Student: Which surface of the target does the binder cover?

Tutor: It covers an exposed strand, the loops at either end and a neighbouring helical stretch of a bacterial DUF6036 domain-containing protein. All structures and effects here come from computation, not experiment.

Student: The target sequence is: MLSKDYRDILSDLSNSGAEYLLVGAYALASHGLVRATADIDLWVNPTAANAERVAEALAAFGAPADKFSAATFTELDQVLQIGVAPLRIDILTSVSGLQFGAAWARKVIVDLDGLSVPVLCLDDLATNKRATGRPQDIVDLRWLDDSKS

The starting design, a 73-residue minibinder, is: SNIILPNGAGGEWYMITFEEMRELFEKYLDDPRNPTEEERRRLADAIMERMGIDLDDPEIRKLVYALIEDFYQ

Structure prediction before any mutation:
């Protein structure tokens, strides 16, 4: 079950026509492979046109426009953190080891609480985990490698 | 990279950059993995002041303490 805030941000991004991919631990959970976490990671396409749609989605979500601009979402390696655990939302412009266009072409659409959510595919999740290499990422990789057969 | 927090009354949001957070952690914490209670209190006060939050607001102070714990991880 998605929290109200998580459902709202996903719905707002979809309603604005923003291109985004669910990544991180919540993406793993949507594939049915690992325990869910208390945060959600959303990778947005860092183009000028998409940045406008992301800003529109955030405004609909209730975030004040004077705290960010569309230009913020065109810069690589940026994170906007909304809130704190256990209801933290991260909006990312980069994911280690991946390029948005290629990952978008390989995306998987998953039904989460009646929402059609674009999710990073299992191969790309493994690529991302290999690129970050943190201890938890190595644990996740073992599960991902077992699931790809 | 930025952090935004909604206030307890809704409608207003507070912001701090990751760089500002790192600067405050360096200034107020001797060991970020094991801060003393006094270090955490002073750090929380400094974060709230930077974000423009009333230091007497106990609900927002709880969020700032959660932010301190969340940021290091």
């Amino acid at each position: 079950m998605l929290s109200k805030d998580y459902r709202d941000i996903l719905s707002d991004l979809s309603n604005s026509g923003a291109e985004y991919l669910l990544v991180g631990a919540y993406a793993l959970a949507s594939h049915g492979l690992v325990r869910a976490t208390a945060d959600i990671d959303l990778w947005v396409n860092p183009t000028a046109a998409n940045a406008e749609r992301v800003a529109e989605a955030l405004a609909a979500f209730g975030a004040p426009a004077d705290k960010f601009s569309a230009a913020t979402f065109t810069e690589l390696d940026q994170v906007l953190q909304i809130g704190v655990a256990p209801l933290r939302i991260d909006i990312l412009t980069s994911v280690s080891g991946l390029q948005f266009g290629a990952a978008w072409a390989r995306k998987v659409i998953v039904d989460l609480d009646g929402l059609s959510v674009p999710v990073l595919c299992l191969d790309d999740l493994a690529t991302n985990k290999r690129a970050t290499g943190r201890p938890q990422d190595i644990v996740d990789l073992r599960w991902l490698d077992d699931s790809k057969s | 990279s930025n952090i935004i927090l909604p206030n307890g009354a809704g409608g207003e949001w507070y912001m701090i950059t990751f760089e500002e957070m790192r600067e405050l952690f360096e200034k107020y914490l001797d060991d970020p993995r094991n801060p003393t209670e006094e270090e955490r209190r002073r750090l929380a006060d400094a974060i709230m002041e930077r974000m423009g939050i009333d230091l007497d607001d106990p609900e927002i102070r709880k969020l700032v303490y959660a932010l301190i714990e969340d940021f290091y991880q």

How do they meet?

Tutor: The binder's first strand pairs with target Val79 to Gly83. On its second strand, Trp13 rests against target Phe61 to Pro64 and Ile82, while its third helix reaches target Gln81, Val84 and Arg88.

Student: The first trial mutates the binder's isoleucine 3 to threonine and leucine 67 to isoleucine. What happens?

Tutor: It is predicted to bind far worse. Ile3, in the first strand, originally lies against target Gln81, and Leu67, in the third helix, against target Val84. The variant has no reliable placement, so its contacts are unknown.

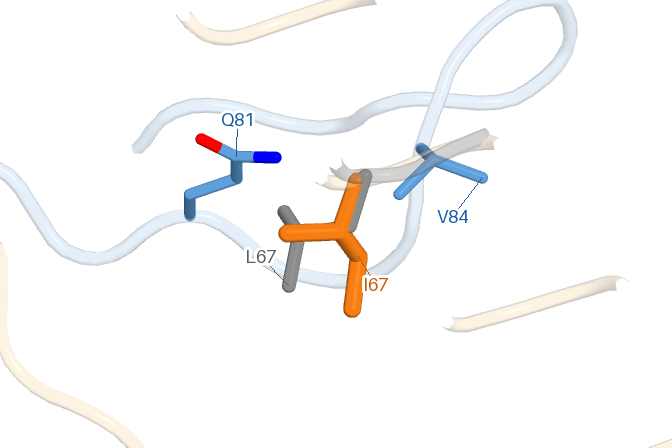
Leucine 67 to isoleucine, overlaid on the earlier pose near Gln81 and Val84, with the old side chain gray, the new orange and target residues blue. Here and below, any dashes link polar atoms that lie close in one sampled model; a bond that most other predictions lack is treated as absent in the text.

Student: What about isoleucine 4 to valine, leucine 63 to phenylalanine and aspartate 70 to asparagine?

Tutor: These are expected to hurt badly, again leaving the pose uncertain. In the starting design, Ile4 contacts target Leu80 and Ile82, Leu63 grazes target Val84, and Asp70 hydrogen-bonds to target Gln81 and forms a salt bridge with Arg88. Shrinking Ile4 or neutralizing Asp70 could each contribute.

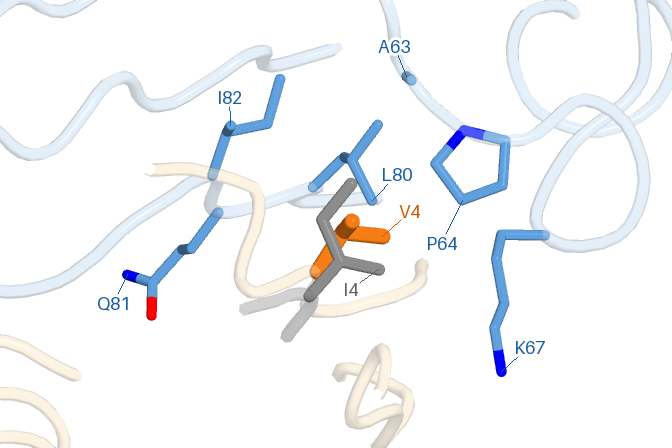
Isoleucine 4 to valine, near target Leu80 and Ile82.

Student: And isoleucine 4 to tryptophan with proline 6 to lysine, both in the first strand?

Tutor: The pair is expected to help and becomes the working design. Trp4 keeps isoleucine's contacts and also reaches target Ala63 and Phe68, plausibly covering more hydrophobic surface. Position 6 has no lasting contact either way, but may still share the credit.

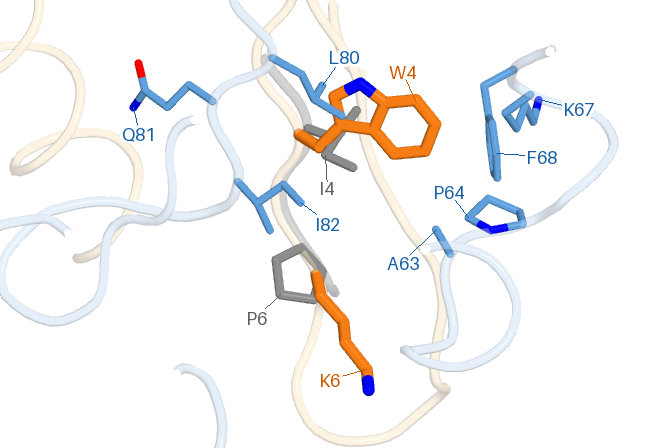
Isoleucine 4 to tryptophan and proline 6 to lysine, with target Ala63, Phe68, Leu80 and Ile82.

Student: How do asparagine 2 to glutamine, isoleucine 3 to leucine and leucine 67 to asparagine fare?

Tutor: That variant is predicted to bind worse. Gln2 preserves the strand pairing and Leu3 still meets target Gln81, but polar Asn67 leaves target Val84 and only brushes Gln81 and Arg88. Binder Ala66 also loses Val84. Weaker hydrophobic packing may outweigh new contacts from binder Lys6 and Phe18.

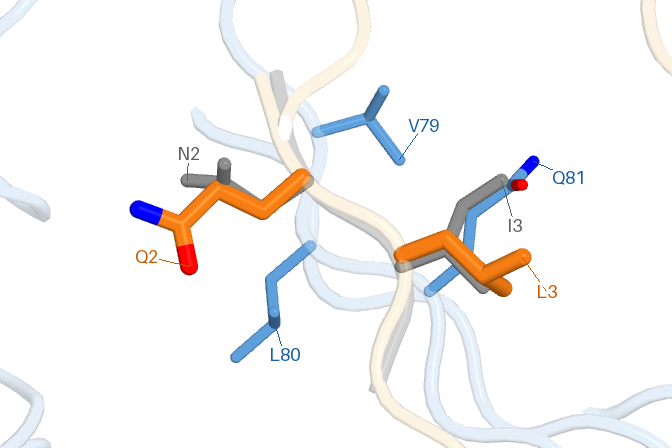
Asparagine 2 to glutamine and isoleucine 3 to leucine, beside target Val79, Leu80 and Gln81.

Student: What follows from tryptophan 4 to valine and aspartate 70 to tyrosine?

Tutor: They are expected to hurt. Val4 keeps the backbone hydrogen bonds, but its small side chain reaches only target Ile82, giving up Ala63, Phe68 and Leu80. Tyr70 leans on target Ala85 where aspartate hydrogen-bonds to its backbone. Either loss could matter.

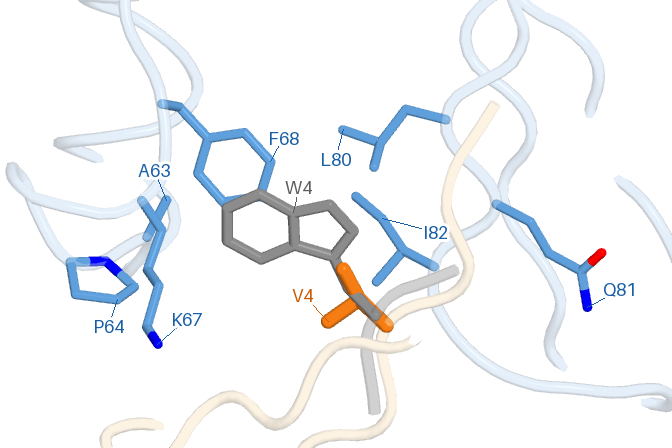
Tryptophan 4 to valine, among target Ala63, Phe68, Leu80 and Ile82.

Student: Next come tryptophan 4 to isoleucine, glycine 10 to threonine and isoleucine 60 to methionine.

Tutor: This combination is predicted to bind better and is carried forward. Ile4 gives up target Ala63 but holds Phe68, Leu80 and Ile82, while binder Met15 gains Phe68. Loop position 10 and helix position 60 stay out of steady contact. Tryptophan's bulk appears unnecessary, though no single mutation can be credited.

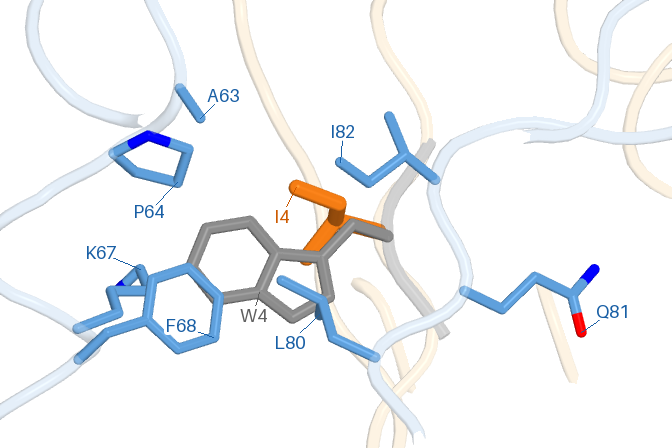
Tryptophan 4 to isoleucine, near target Phe68, Leu80 and Ile82.

Student: What about serine 1 to phenylalanine and asparagine 2 to tryptophan, at the binder's tip?

Tutor: Expect them to hurt greatly. Phe1 packs against target Gln78 and Val79 but loses serine's hydrogen bond to the Val79 backbone. Trp2 adds target Phe68, Thr72 and Gln78, while binder Phe18 loses Val79. Two large rings may fit this end poorly despite touching more.

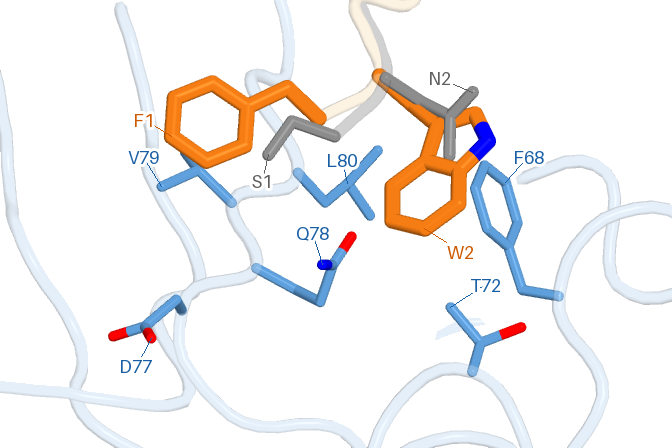
Serine 1 to phenylalanine and asparagine 2 to tryptophan, near target Phe68, Thr72, Gln78 and Val79.

Student: And lysine 6 to proline, asparagine 7 to aspartate and glutamate 37 to aspartate?

Tutor: Predicted binding is about the same, so the working design stays. Pro6 picks up target Ile82, while positions 7 and 37 remain without stable contacts. Binder Trp13 gains target Lys67 and Phe68, but binder Phe18 loses Val79, perhaps an even trade.

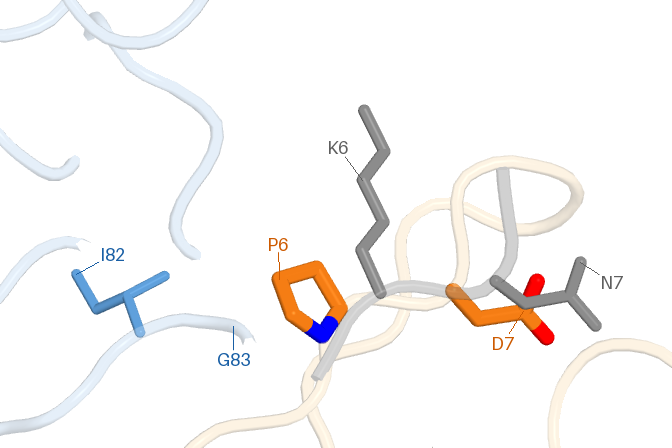
Lysine 6 to proline and asparagine 7 to aspartate, beside target Ile82 and Gly83.

Student: How does asparagine 2 to tyrosine do with aspartate 70 to leucine?

Tutor: The design is predicted to bind much worse. Tyr2 keeps the strand pairing and adds target Thr72, but Leu70 replaces the hydrogen bond to target Ala85 with packing. Binder Ile4 and Met15 both lose target Phe68, possibly because the new ring disturbs that area.

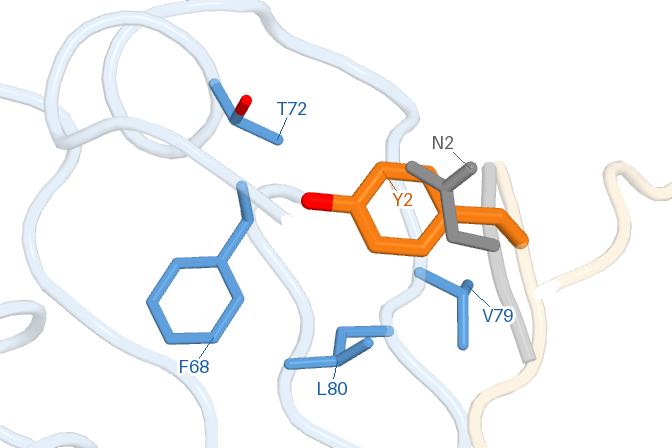
Asparagine 2 to tyrosine, near target Phe68 and Thr72.

Student: What of glycine 8 to proline and tyrosine 72 to glutamate, both in loops?

Tutor: They are expected to help, and both join the working design. Neither position touches the target consistently, before or after, so contacts don't explain the gain. Proline might stiffen its loop, but that is conjecture.

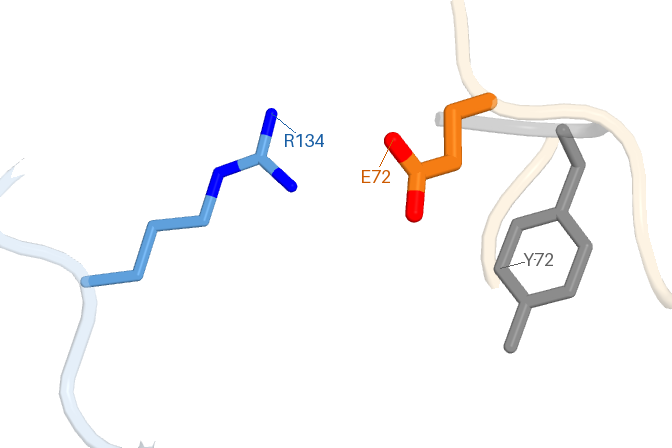
Tyrosine 72 to glutamate near target Arg134, with the old binder overlaid on the new pose.

Student: Then isoleucine 3 to threonine, with glutamate 72 to tyrosine?

Tutor: Far worse binding is predicted. Thr3 still lies against target Gln81 and adds a hydrogen bond, yet binder Ser1 loses its bonds to target Gln78 and Val79, and binder Phe18 loses Val79. Threonine may support the strand less well, although the reversal at 72, still without steady contact, could contribute.

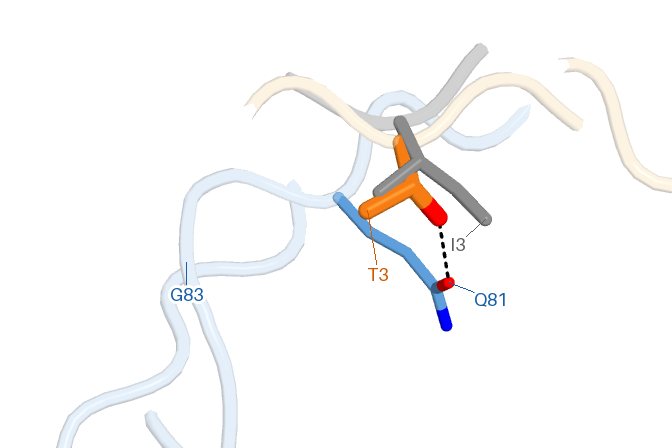
Isoleucine 3 to threonine, beside target Gln81 and Gly83.

Student: What about phenylalanine 18 to methionine, in the first helix, and glutamate 72 to aspartate?

Tutor: Little change is expected, and neither is kept. Met18 covers target Val79 as phenylalanine does, suggesting that another sizeable hydrophobic side chain will serve. Asp72 retains the negative charge and likewise has no regular partner.

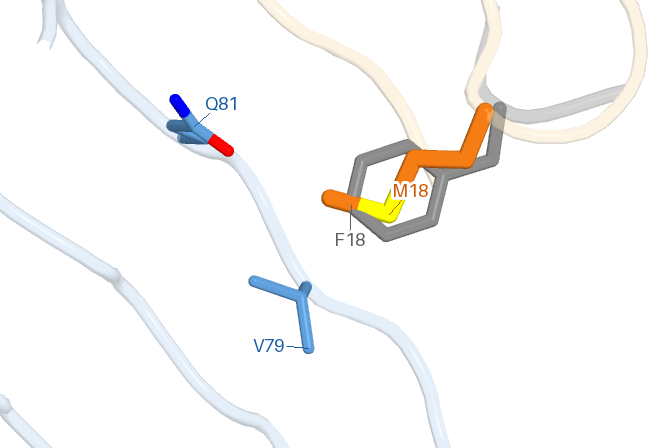
Phenylalanine 18 to methionine, near target Val79 and Gln81.

Student: And lysine 6 to leucine with arginine 40 to alanine, the latter in the second helix?

Tutor: Together they are expected to hurt. Both remove a positive charge, but neither position has a persistent target contact in either design, leaving the decline unexplained.

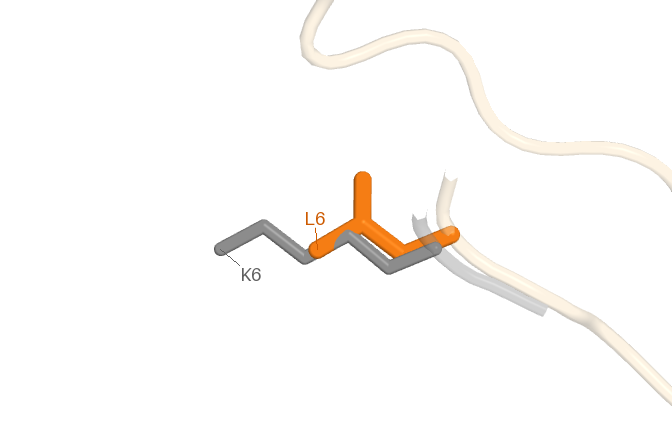
Lysine 6 to leucine, with no target residue close enough to draw.

Student: How about asparagine 2 to alanine, phenylalanine 18 to glycine and alanine 66 to histidine?

Tutor: That set is predicted to bind far worse. Ala2 maintains the pairing and His66 still meets target Val84, but Gly18 has no side chain to cover target Val79, and binder Ser1 stops packing there too. Glycine may also destabilize the helix.

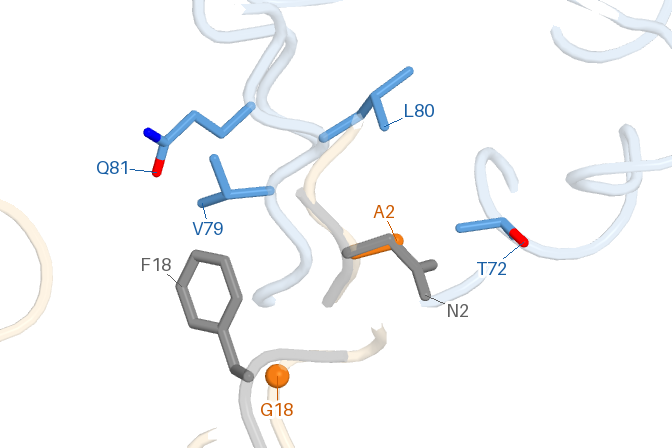
Asparagine 2 to alanine and phenylalanine 18 to glycine, near target Val79 and Gln81.

Student: What do leucine 5 to isoleucine, threonine 10 to glycine and phenylalanine 18 to arginine do?

Tutor: They are expected to hurt. Ile5 keeps leucine's contact with target Gly83, and position 10 remains unengaged. Arg18 trades packing on target Val79 for a hydrogen bond to Gln81 and brings positive charge near target Arg88, where repulsion is plausible.

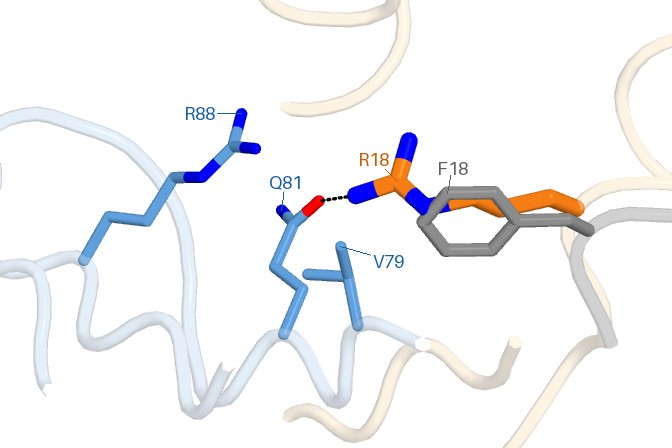
Phenylalanine 18 to arginine, with target Val79, Gln81 and Arg88.

Student: And lysine 27 to glutamate with glutamate 39 to glutamine?

Tutor: Essentially no difference is predicted, so the working design stands. These positions, in the first and second helices, hold no steady contact before or after.

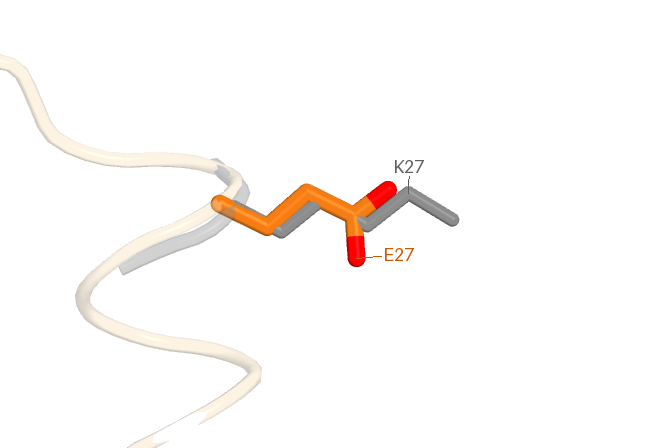
Lysine 27 to glutamate, with no target residue near enough to show.

Student: Which design comes out best?

Tutor: The one carrying Lys6, Pro8, Thr10, Met60 and Glu72. It is predicted to bind far better than the start, with a confidently modelled interface, although none of these residues steadily touches the target. Its sequence is: SNIILKNPATGEWYMITFEEMRELFEKYLDDPRNPTEEERRRLADAIMERMGIDLDDPEMRKLVYALIEDFEQ

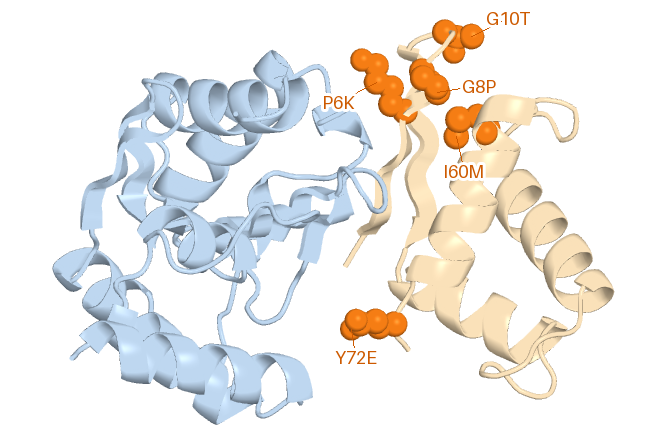
The final complex, with the target pale blue, the binder pale orange and side chains that differ from the start as orange spheres.

Student: So what does this target want from a binder?

Tutor: The predictions favor a strand paired with target Val79 to Gly83. Binder Ser1 hydrogen-bonds to target Gln78 and Val79, Asn2 pairs through its backbone, Ile3 lies on Gln81, and isoleucine or tryptophan at 4 covers Leu80 and Ile82. Around this, they favor hydrophobic binder side chains: Trp13 over target Phe61 to Pro64, Met15 by Lys67 and Phe68, phenylalanine or methionine at 18 on Val79, and Ala66 and Leu67 on Val84. Binder Asp70 supplies a hydrogen bond to target Ala85 and a negative charge for Arg88.

They disfavor aromatic rings at binder positions 1 and 2, threonine at 3, valine at 4, glycine or arginine at 18, asparagine at 67 and replacing Asp70. Each of these comes with other mutations, so the individual warnings remain inferences.